Researcher: The target is Minor tail protein.

Target sequence: MAAGTWTLPAAARKMLLDGTFDLDSDTFKVALVTSSSNIGSSSTTWSGVTGEVANGNGYTTGGVSVTLTLTGTTSVAVSFATNPVWTASGSGITARTAVLYETSGNVLAYVLLDSTPADVSVSSGNTLTIDSDGTPSPIFTLA

Starting binder sequence: SDYDDMEYEYSDPKRRGVQIWRVRTPSGKAYIYVRPVYDADPDKPYTEEEREEMRRRIRAEIERQEAAA

Backbone model:
């Protein structure tokens, strides 16, 4: 079993170039979606993404807030300043994909939690962390 | 106190950059750590030094999460 690779949907690539995203100033969140989600390379807005994990059991609708950092000069890495974390409770959290989006509504990237693919389940009292803080792995780079 | 005796289990100990780590404390609490693949040769194994550094970072993150709880 292995984690996936962060994928930038087609629309996000244009939005990086036209000033729609301001990666180190905009407000971002990471949300979790189930295997029934429509998330994919054609996704544009967070509101168009279906199948978000239900509110409760340690997950809050919309996900967790994150701050992005940019490091490097010749190759610039985009990373979480602090990795997003969920602490499961009650019946636990089961998710397939994490979605990184700007709170104004645009999806930046998404990743399979387990690229088999398979769901990742977190039982009550346990945590899920997505590690793309640049040490060693960023979310993505521009070289 | 629990942090000194953690058990580390990950989905593919031989592939670089692609890991799901399950870290269990002696009290039984589990931390699931997903590291997305980044521009690495996924078939190149981690060295033991790299694995120790990853264990140190995961422990530090667990300590931060416990302090925030």
């Amino acid at each position: 079993m292995a984690a996936g690779t962060w994928t930038l949907p087609a629309a996000a690539r244009k939005m990086l170039l036209d000033g729609t995203f301001d990666l180190d100033s905009d407000t971002f969140k990471v949300a979790l979606v189930t295997s029934s989600s429509n998330i994919g390379s054609s996704s544009t807005t967070w509101s168009g993404v279906t199948g978000e994990v239900a509110n409760g059991n340690g997950y809050t609708t919309g996900g967790v807030s994150v701050t992005l950092t940019l490091t490097g000069t010749t190759s610039v890495a985009v990373s979480f300043a602090t990795n997003p974390v969920w602490t499961a409770s009650g019946s636990g959290i089961t998710a397939r994909t994490a979605v990184l989006y700007e709170t104004s509504g645009n999806v930046l990237a998404y990743v399979l939690l387990d690229s088999t693919p398979a769901d990742v389940s977190v039982s009550s009292g346990n945590t899920l962390t997505i590690d793309s803080d640049g040490t060693p792995s960023p979310i993505f780079t521009l070289a | 106190s629990d942090y000194d005796d953690m058990e580390y289990e990950y989905s593919d100990p031989k592939r670089r950059g692609v890991q799901i780590w399950r870290v269990r404390t002696p009290s039984g609490k589990a931390y699931i750590y997903v590291r997305p693949v980044y521009d690495a040769d996924p078939d190149k194994p981690y060295t033991e030094e790299e694995r120790e550094e990853m264990r140190r970072r995961i422990r530090a993150e667990i300590e931060r999460q416990e302090a925030a709880a």

Modeller: All structures and effects on binding here come from a structure prediction model, so they are plausible estimates rather than measurements.

Researcher: The first step is V34N, in the binder's third strand. What happens?

Modeller: It is predicted to bind more weakly. Binder V34 rests against target L113 while its backbone pairs with target T129 and D131, joining the two proteins strand to strand. With asparagine, the binder has no reliably predicted placement. A polar amide probably suits this greasy spot poorly, so valine stays.

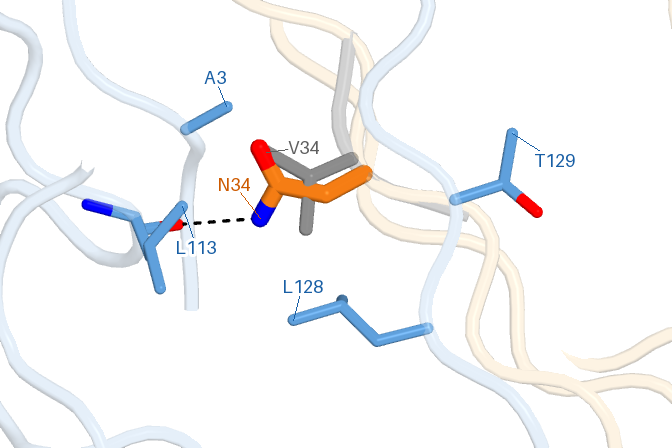
Binder V34N is shown near target L113, L128 and T129, with the old side chain gray, the new one orange and target residues blue. Each close-up shows one of several predicted models, with close polar atoms joined by dashes; some don't hold up in repeat predictions, and the text doesn't count them.

Researcher: And V34D, at the same position?

Modeller: Computed binding goes down sharply, and again the binder's placement is uncertain. Aspartate would bring a charge next to target L113, and it is also a poor strand former. Either could explain why it fares worse than the neutral asparagine.

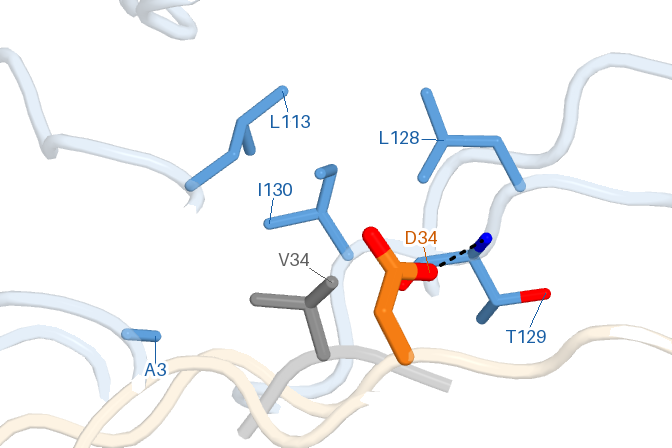
Binder V34D is shown with target L113, L128, T129 and I130.

Researcher: What about A30E, earlier in that strand?

Modeller: That mutation is predicted to improve binding, and it enters the best design so far. Like alanine, glutamate lies against target N126 and makes backbone hydrogen bonds to N126 and T127. Farther away, binder Y38 gains a hydrogen bond to target T141, but the unchanged local contacts leave the benefit unexplained.

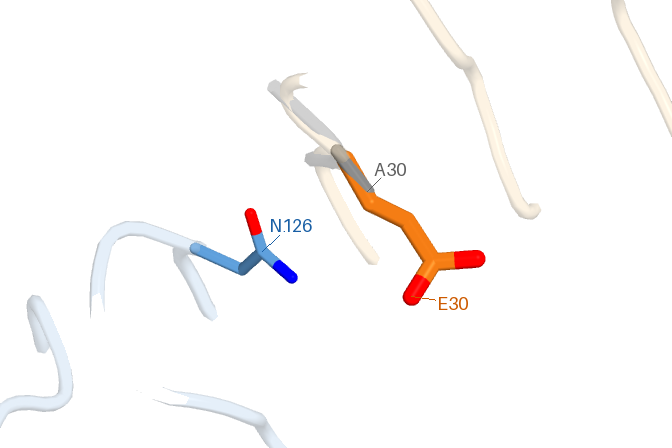
Binder A30E appears beside target N126.

Researcher: With E30 in place, how does I20A in the second strand fare?

Modeller: It is predicted to be harmless, but brings no gain and is not kept. Isoleucine touches target A2, A3 and D114, whereas alanine meets target V120 as the binder shifts. Binder S11 trades target M1 for D114, and binder V18 gains backbone pairing with target S115. The new contacts may offset the lost ones.

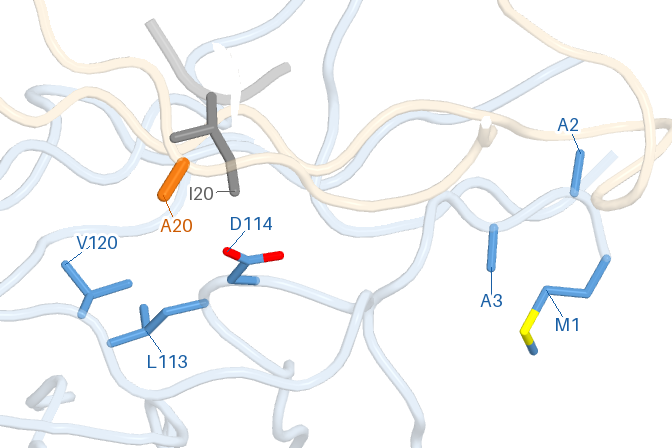
Binder I20A is drawn with target A2, A3, D114 and V120.

Researcher: Back in the third strand, what does I32S do?

Modeller: Computed binding goes down. Binder I32 fits against a hydrophobic patch made of target V120, V122 and L128. Serine preserves the backbone pairing with target T127 and T129 and still touches L128, but reaches neither valine. This suggests that strand pairing needs the support of a sizeable nonpolar side chain.

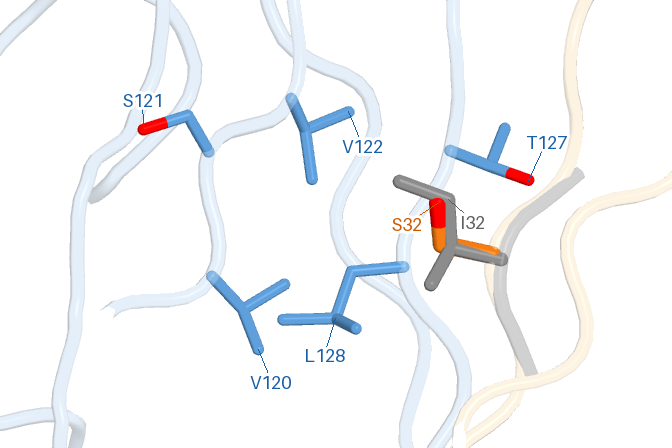
Binder I32S is shown with target V120, V122, T127 and L128.

Researcher: And K29S, near the start of that strand?

Modeller: This variant is predicted to bind far more weakly. Lysine lies against target G125, and with serine no dependable arrangement of the complex emerges. That modest contact hardly explains so large a loss. Lysine's length or charge may also matter to the binder's own structure.

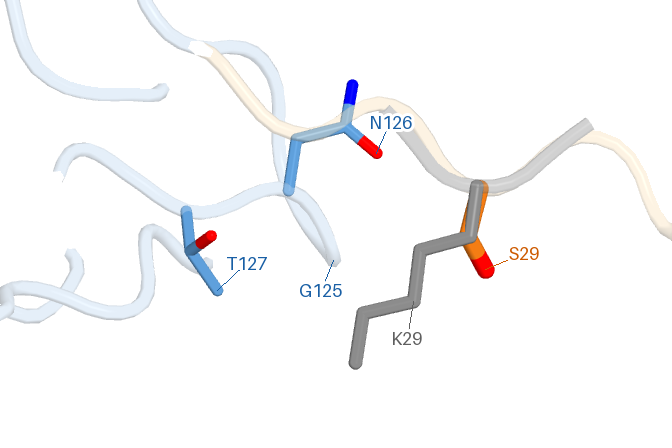
Binder K29S appears with target G125, N126 and T127.

Researcher: What comes of R16G, in a binder loop?

Modeller: Computed binding goes up, and G16 joins E30 in the best design so far. Arginine has no lasting contact with the target, and glycine only grazes target T5. Elsewhere, binder Y38 gains a backbone hydrogen bond to target S137, while binder V37 loses its pairing with target G4. Glycine allows backbone shapes that other residues resist, so the benefit may be indirect, through how the loop settles.

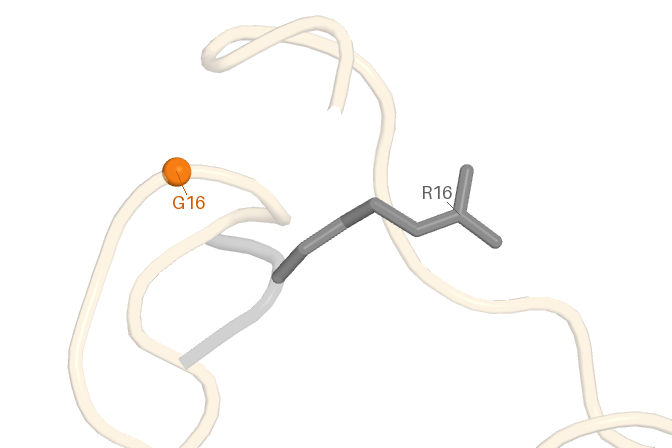
Binder R16G is shown with the old binder laid onto the new pose and no target residue close enough to draw.

Researcher: How about R35L, toward the end of the third strand?

Modeller: Computed binding stays about level, so arginine remains. Binder R35 forms a salt bridge with target D131 and leans on both D131 and P136. Leucine loses the bridge but still touches both, and binder R57 now reaches target P136 too. A positive charge seems dispensable at position 35.

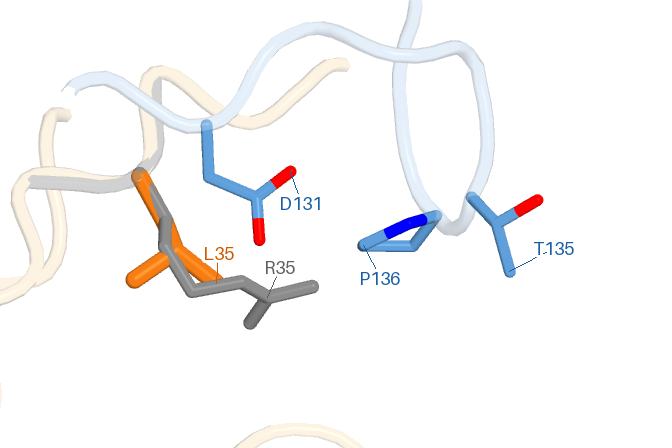
Binder R35L is drawn with target D131, T135 and P136.

Researcher: What if E30A restores the alanine, now that G16 is present?

Modeller: The reversal is predicted to be harmful, and E30 stays. Both residues make the same contacts with target N126 and T127, so the cause remains unclear. Still, the predictions prefer glutamate to alanine with either arginine or glycine at binder position 16.

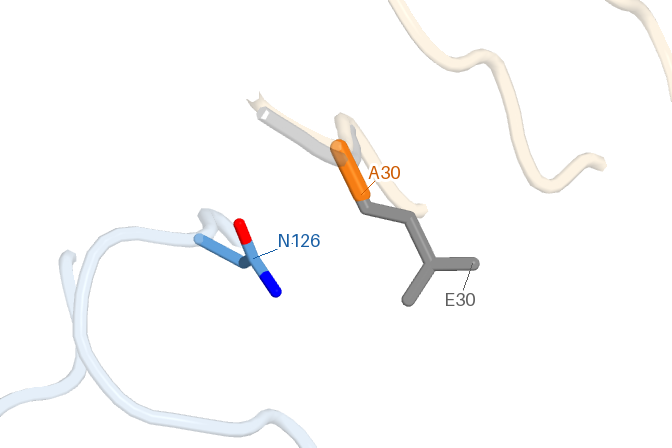
Binder E30A is shown next to target N126.

Researcher: What is the effect of I32Q?

Modeller: It is predicted to impair binding. Glutamine retains the strand pairing and the contact with target L128, and adds a hydrogen bond to the backbone of target S121. Like serine, however, it loses target V120 and V122. The extra polar bond apparently cannot make up for leaving those hydrophobic side chains uncovered.

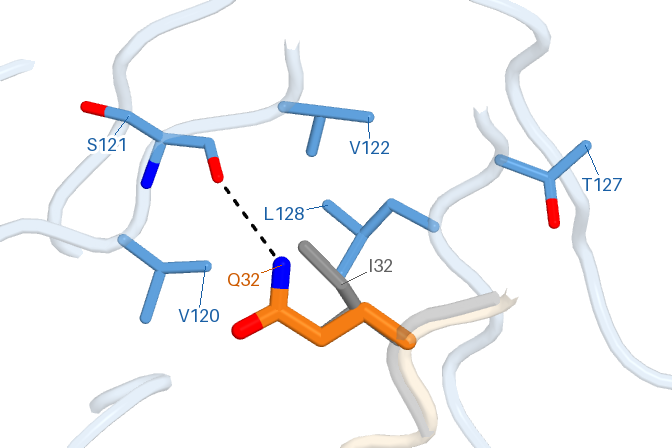
Binder I32Q appears with target V120, S121, V122 and L128.

Researcher: And R22Q, in the second strand?

Modeller: Computed binding falls steeply. Binder R22 only brushes target V120 and S121, yet with glutamine the binder cannot be placed with any certainty. The contacts do not account for this, a reminder that a residue at the edge of an interface is not necessarily free to change.

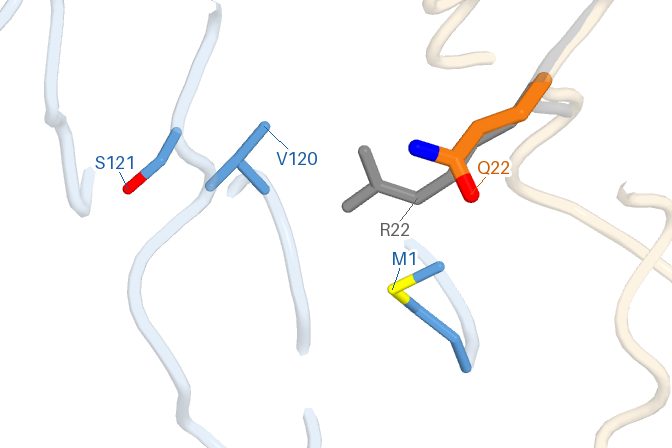
Binder R22Q is shown with target M1, V120 and S121.

Researcher: Returning to binder position 35, what does R35H give?

Modeller: It is predicted to bind more tightly, so the best design so far now carries G16, E30 and H35. Histidine replaces the salt bridge with hydrogen bonds to both the side chain and backbone of target D131, while staying against target P136. Binder Y33 also gains contact with D131. Since leucine merely matches arginine, the advantage plausibly comes from a compact side chain that can both pack and hydrogen-bond.

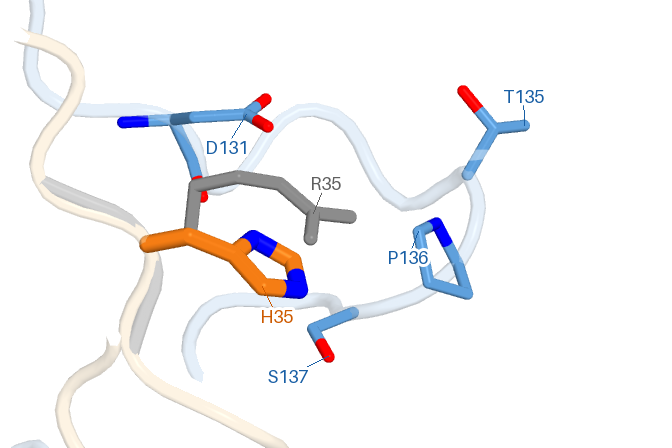
Binder R35H is drawn with target D131, T135, P136 and S137.

Researcher: The next step is Y38P, in the loop after the third strand. How does it compare?

Modeller: It is predicted to be roughly neutral, and is not carried forward. Tyrosine spans target A2, A3, G4, S137, P138 and T141, with hydrogen bonds to S137 and T141. Proline touches only S137, and binder R57 loses its salt bridge to target D133 while gaining contact with target P136. Why so much lost contact costs so little is unclear.

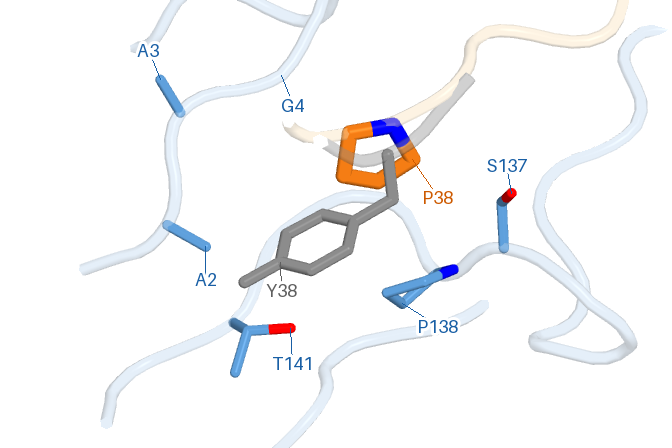
Binder Y38P appears with target A2, A3, G4, S137, P138 and T141.

Researcher: What happens with E30H?

Modeller: Weaker binding is predicted. Histidine preserves the contacts with target N126 and T127, and binder P36 and V37 even pick up target T5, so the contacts offer no clear cause. Glutamate outperforms both alanine and histidine, which may point to a role for its negative charge, although no salt bridge to the target appears.

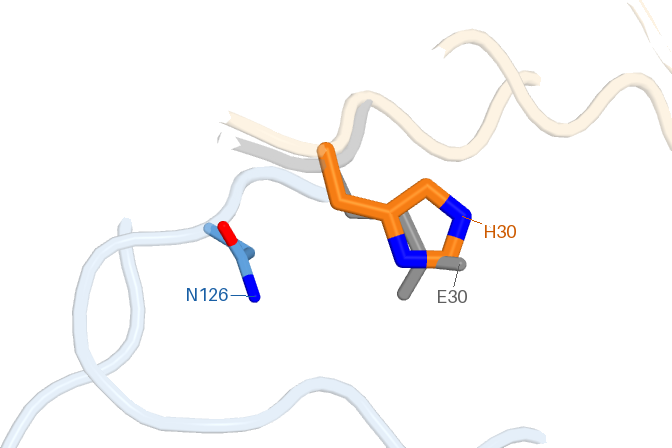
Binder E30H is shown beside target N126.

Researcher: And P36A, at the end of the third strand?

Modeller: That is predicted to be very harmful. Proline nestles against target W6 and V111. Alanine loses both and only skims other target residues, including G4, D131 and S132. Binder H35 also loses its hydrogen bond to the backbone of target D131. The proline ring probably supplies hydrophobic packing while holding its neighbor in position.

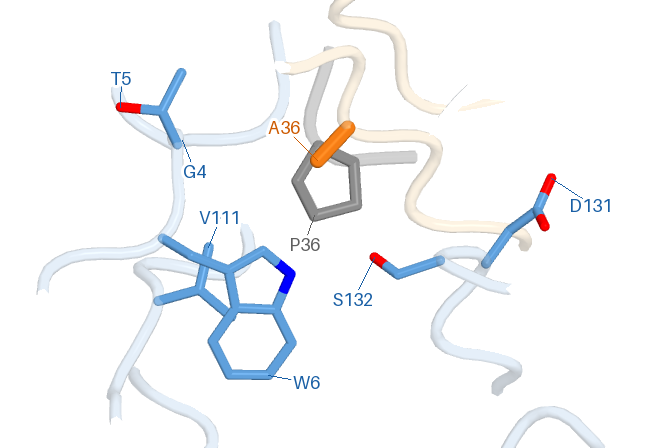
Binder P36A is drawn with target G4, W6, V111, D131 and S132.

Researcher: Moving to the binder's helix, what about Q65V?

Modeller: Computed binding is about the same, and glutamine stays. Binder Q65 rests on target V85, which valine scarcely reaches. Along the helix, binder E61 gains a hydrogen bond to target N83 but approaches the like-charged target D133, and binder R57 loses its salt bridge. These changes may roughly balance, or simply carry little weight.

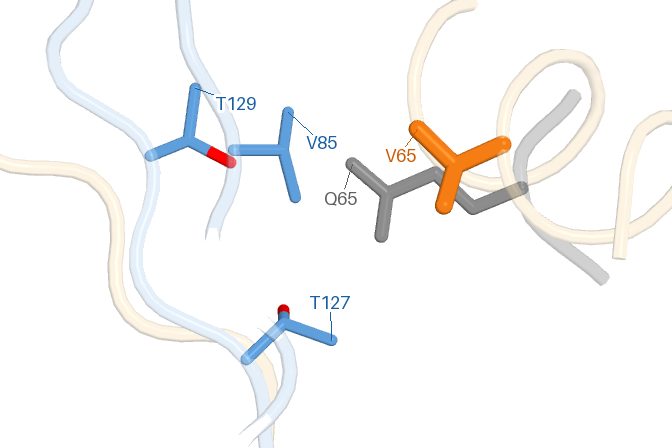
Binder Q65V appears with target V85, T127 and T129.

Researcher: What does G28Y do, at the start of the third strand?

Modeller: It is predicted to impair binding severely. Either residue makes only glancing contact with target N126, and the differences lie elsewhere. Binder P36 gains target I130, but binder V18 loses target S115, and binder Y38 loses target G4 and its backbone hydrogen bond to target S137. Perhaps glycine permits a backbone shape that tyrosine disturbs.

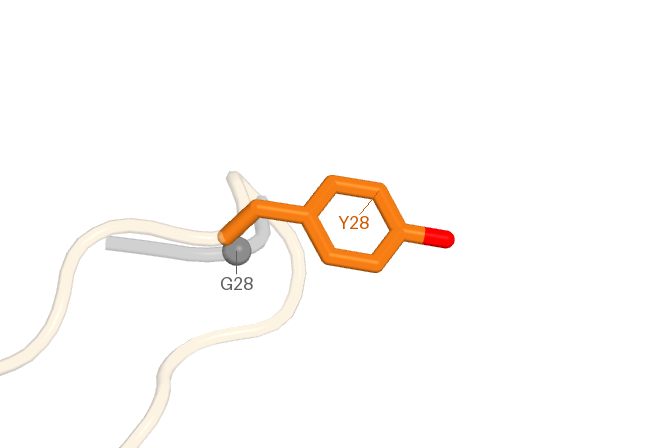
Binder G28Y is shown with no target residue near enough to draw.

Researcher: How does Y33T fare, in the middle of that strand?

Modeller: The variant is predicted to bind more weakly. Threonine touches target T129 and D131, as tyrosine does, but binder I32 loses target V120, binder Y38 no longer rests on target S137, and binder R57 loses its bridge to target D133. Threonine suits strands well, so the likelier problem is losing a broad ring that helps seat the binder.

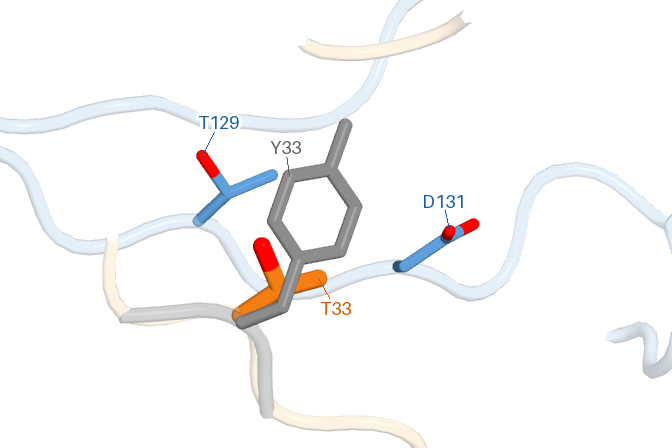
Binder Y33T is drawn with target T129 and D131.

Researcher: And K29T?

Modeller: Computed binding drops, so lysine stays. In the best design so far, binder K29 lightly touches target G125, N126 and T127. Threonine grazes just G125 and N126, and binder Y38 loses target G4. These small changes explain little, but serine and threonine both fall short, which hints that a long or positively charged side chain is preferred.

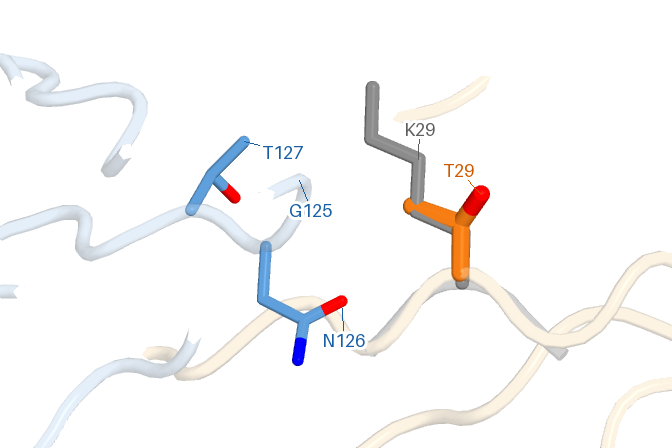
Binder K29T is shown with target G125, N126 and T127.

Researcher: Which design comes out best overall?

Modeller: The one carrying R16G+A30E+R35H. It is predicted to bind far more tightly than the starting binder, and its interface is modelled with confidence.

Final binder sequence: SDYDDMEYEYSDPKRGGVQIWRVRTPSGKEYIYVHPVYDADPDKPYTEEEREEMRRRIRAEIERQEAAA

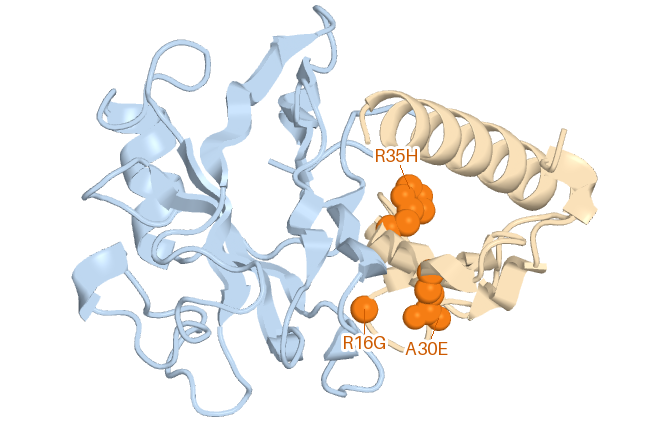
The whole final complex is shown with the target pale blue, the binder pale orange and the side chains changed by R16G+A30E+R35H as orange spheres.

Researcher: So what does this target want from a binder?

Modeller: The predictions favor a binder strand that pairs with target T127, T129 and D131 through the backbone of binder positions 30, 32 and 34. Nonpolar side chains support that pairing: binder I32 against target V120, V122 and L128, binder V34 against target L113, and binder P36 against target W6 and V111. They also favor tyrosine at binder position 33 and a hydrogen-bonding histidine at 35, both meeting target D131.

For less evident reasons, they prefer a binder with glutamate at 30, glycine at 16 and 28, and the long, positively charged R22 and K29. Binder positions 20, 38 and 65 each tolerate the one replacement tried, even though Y38 touches a broad stretch of the target.

For predicted binding, the binder changes to avoid are polar residues at 32 and 34, especially aspartate at 34, the loss of the ring at 33 or 36, and a bulky residue at 28. Nor should R22 or K29 be replaced merely because they make so little contact with the target.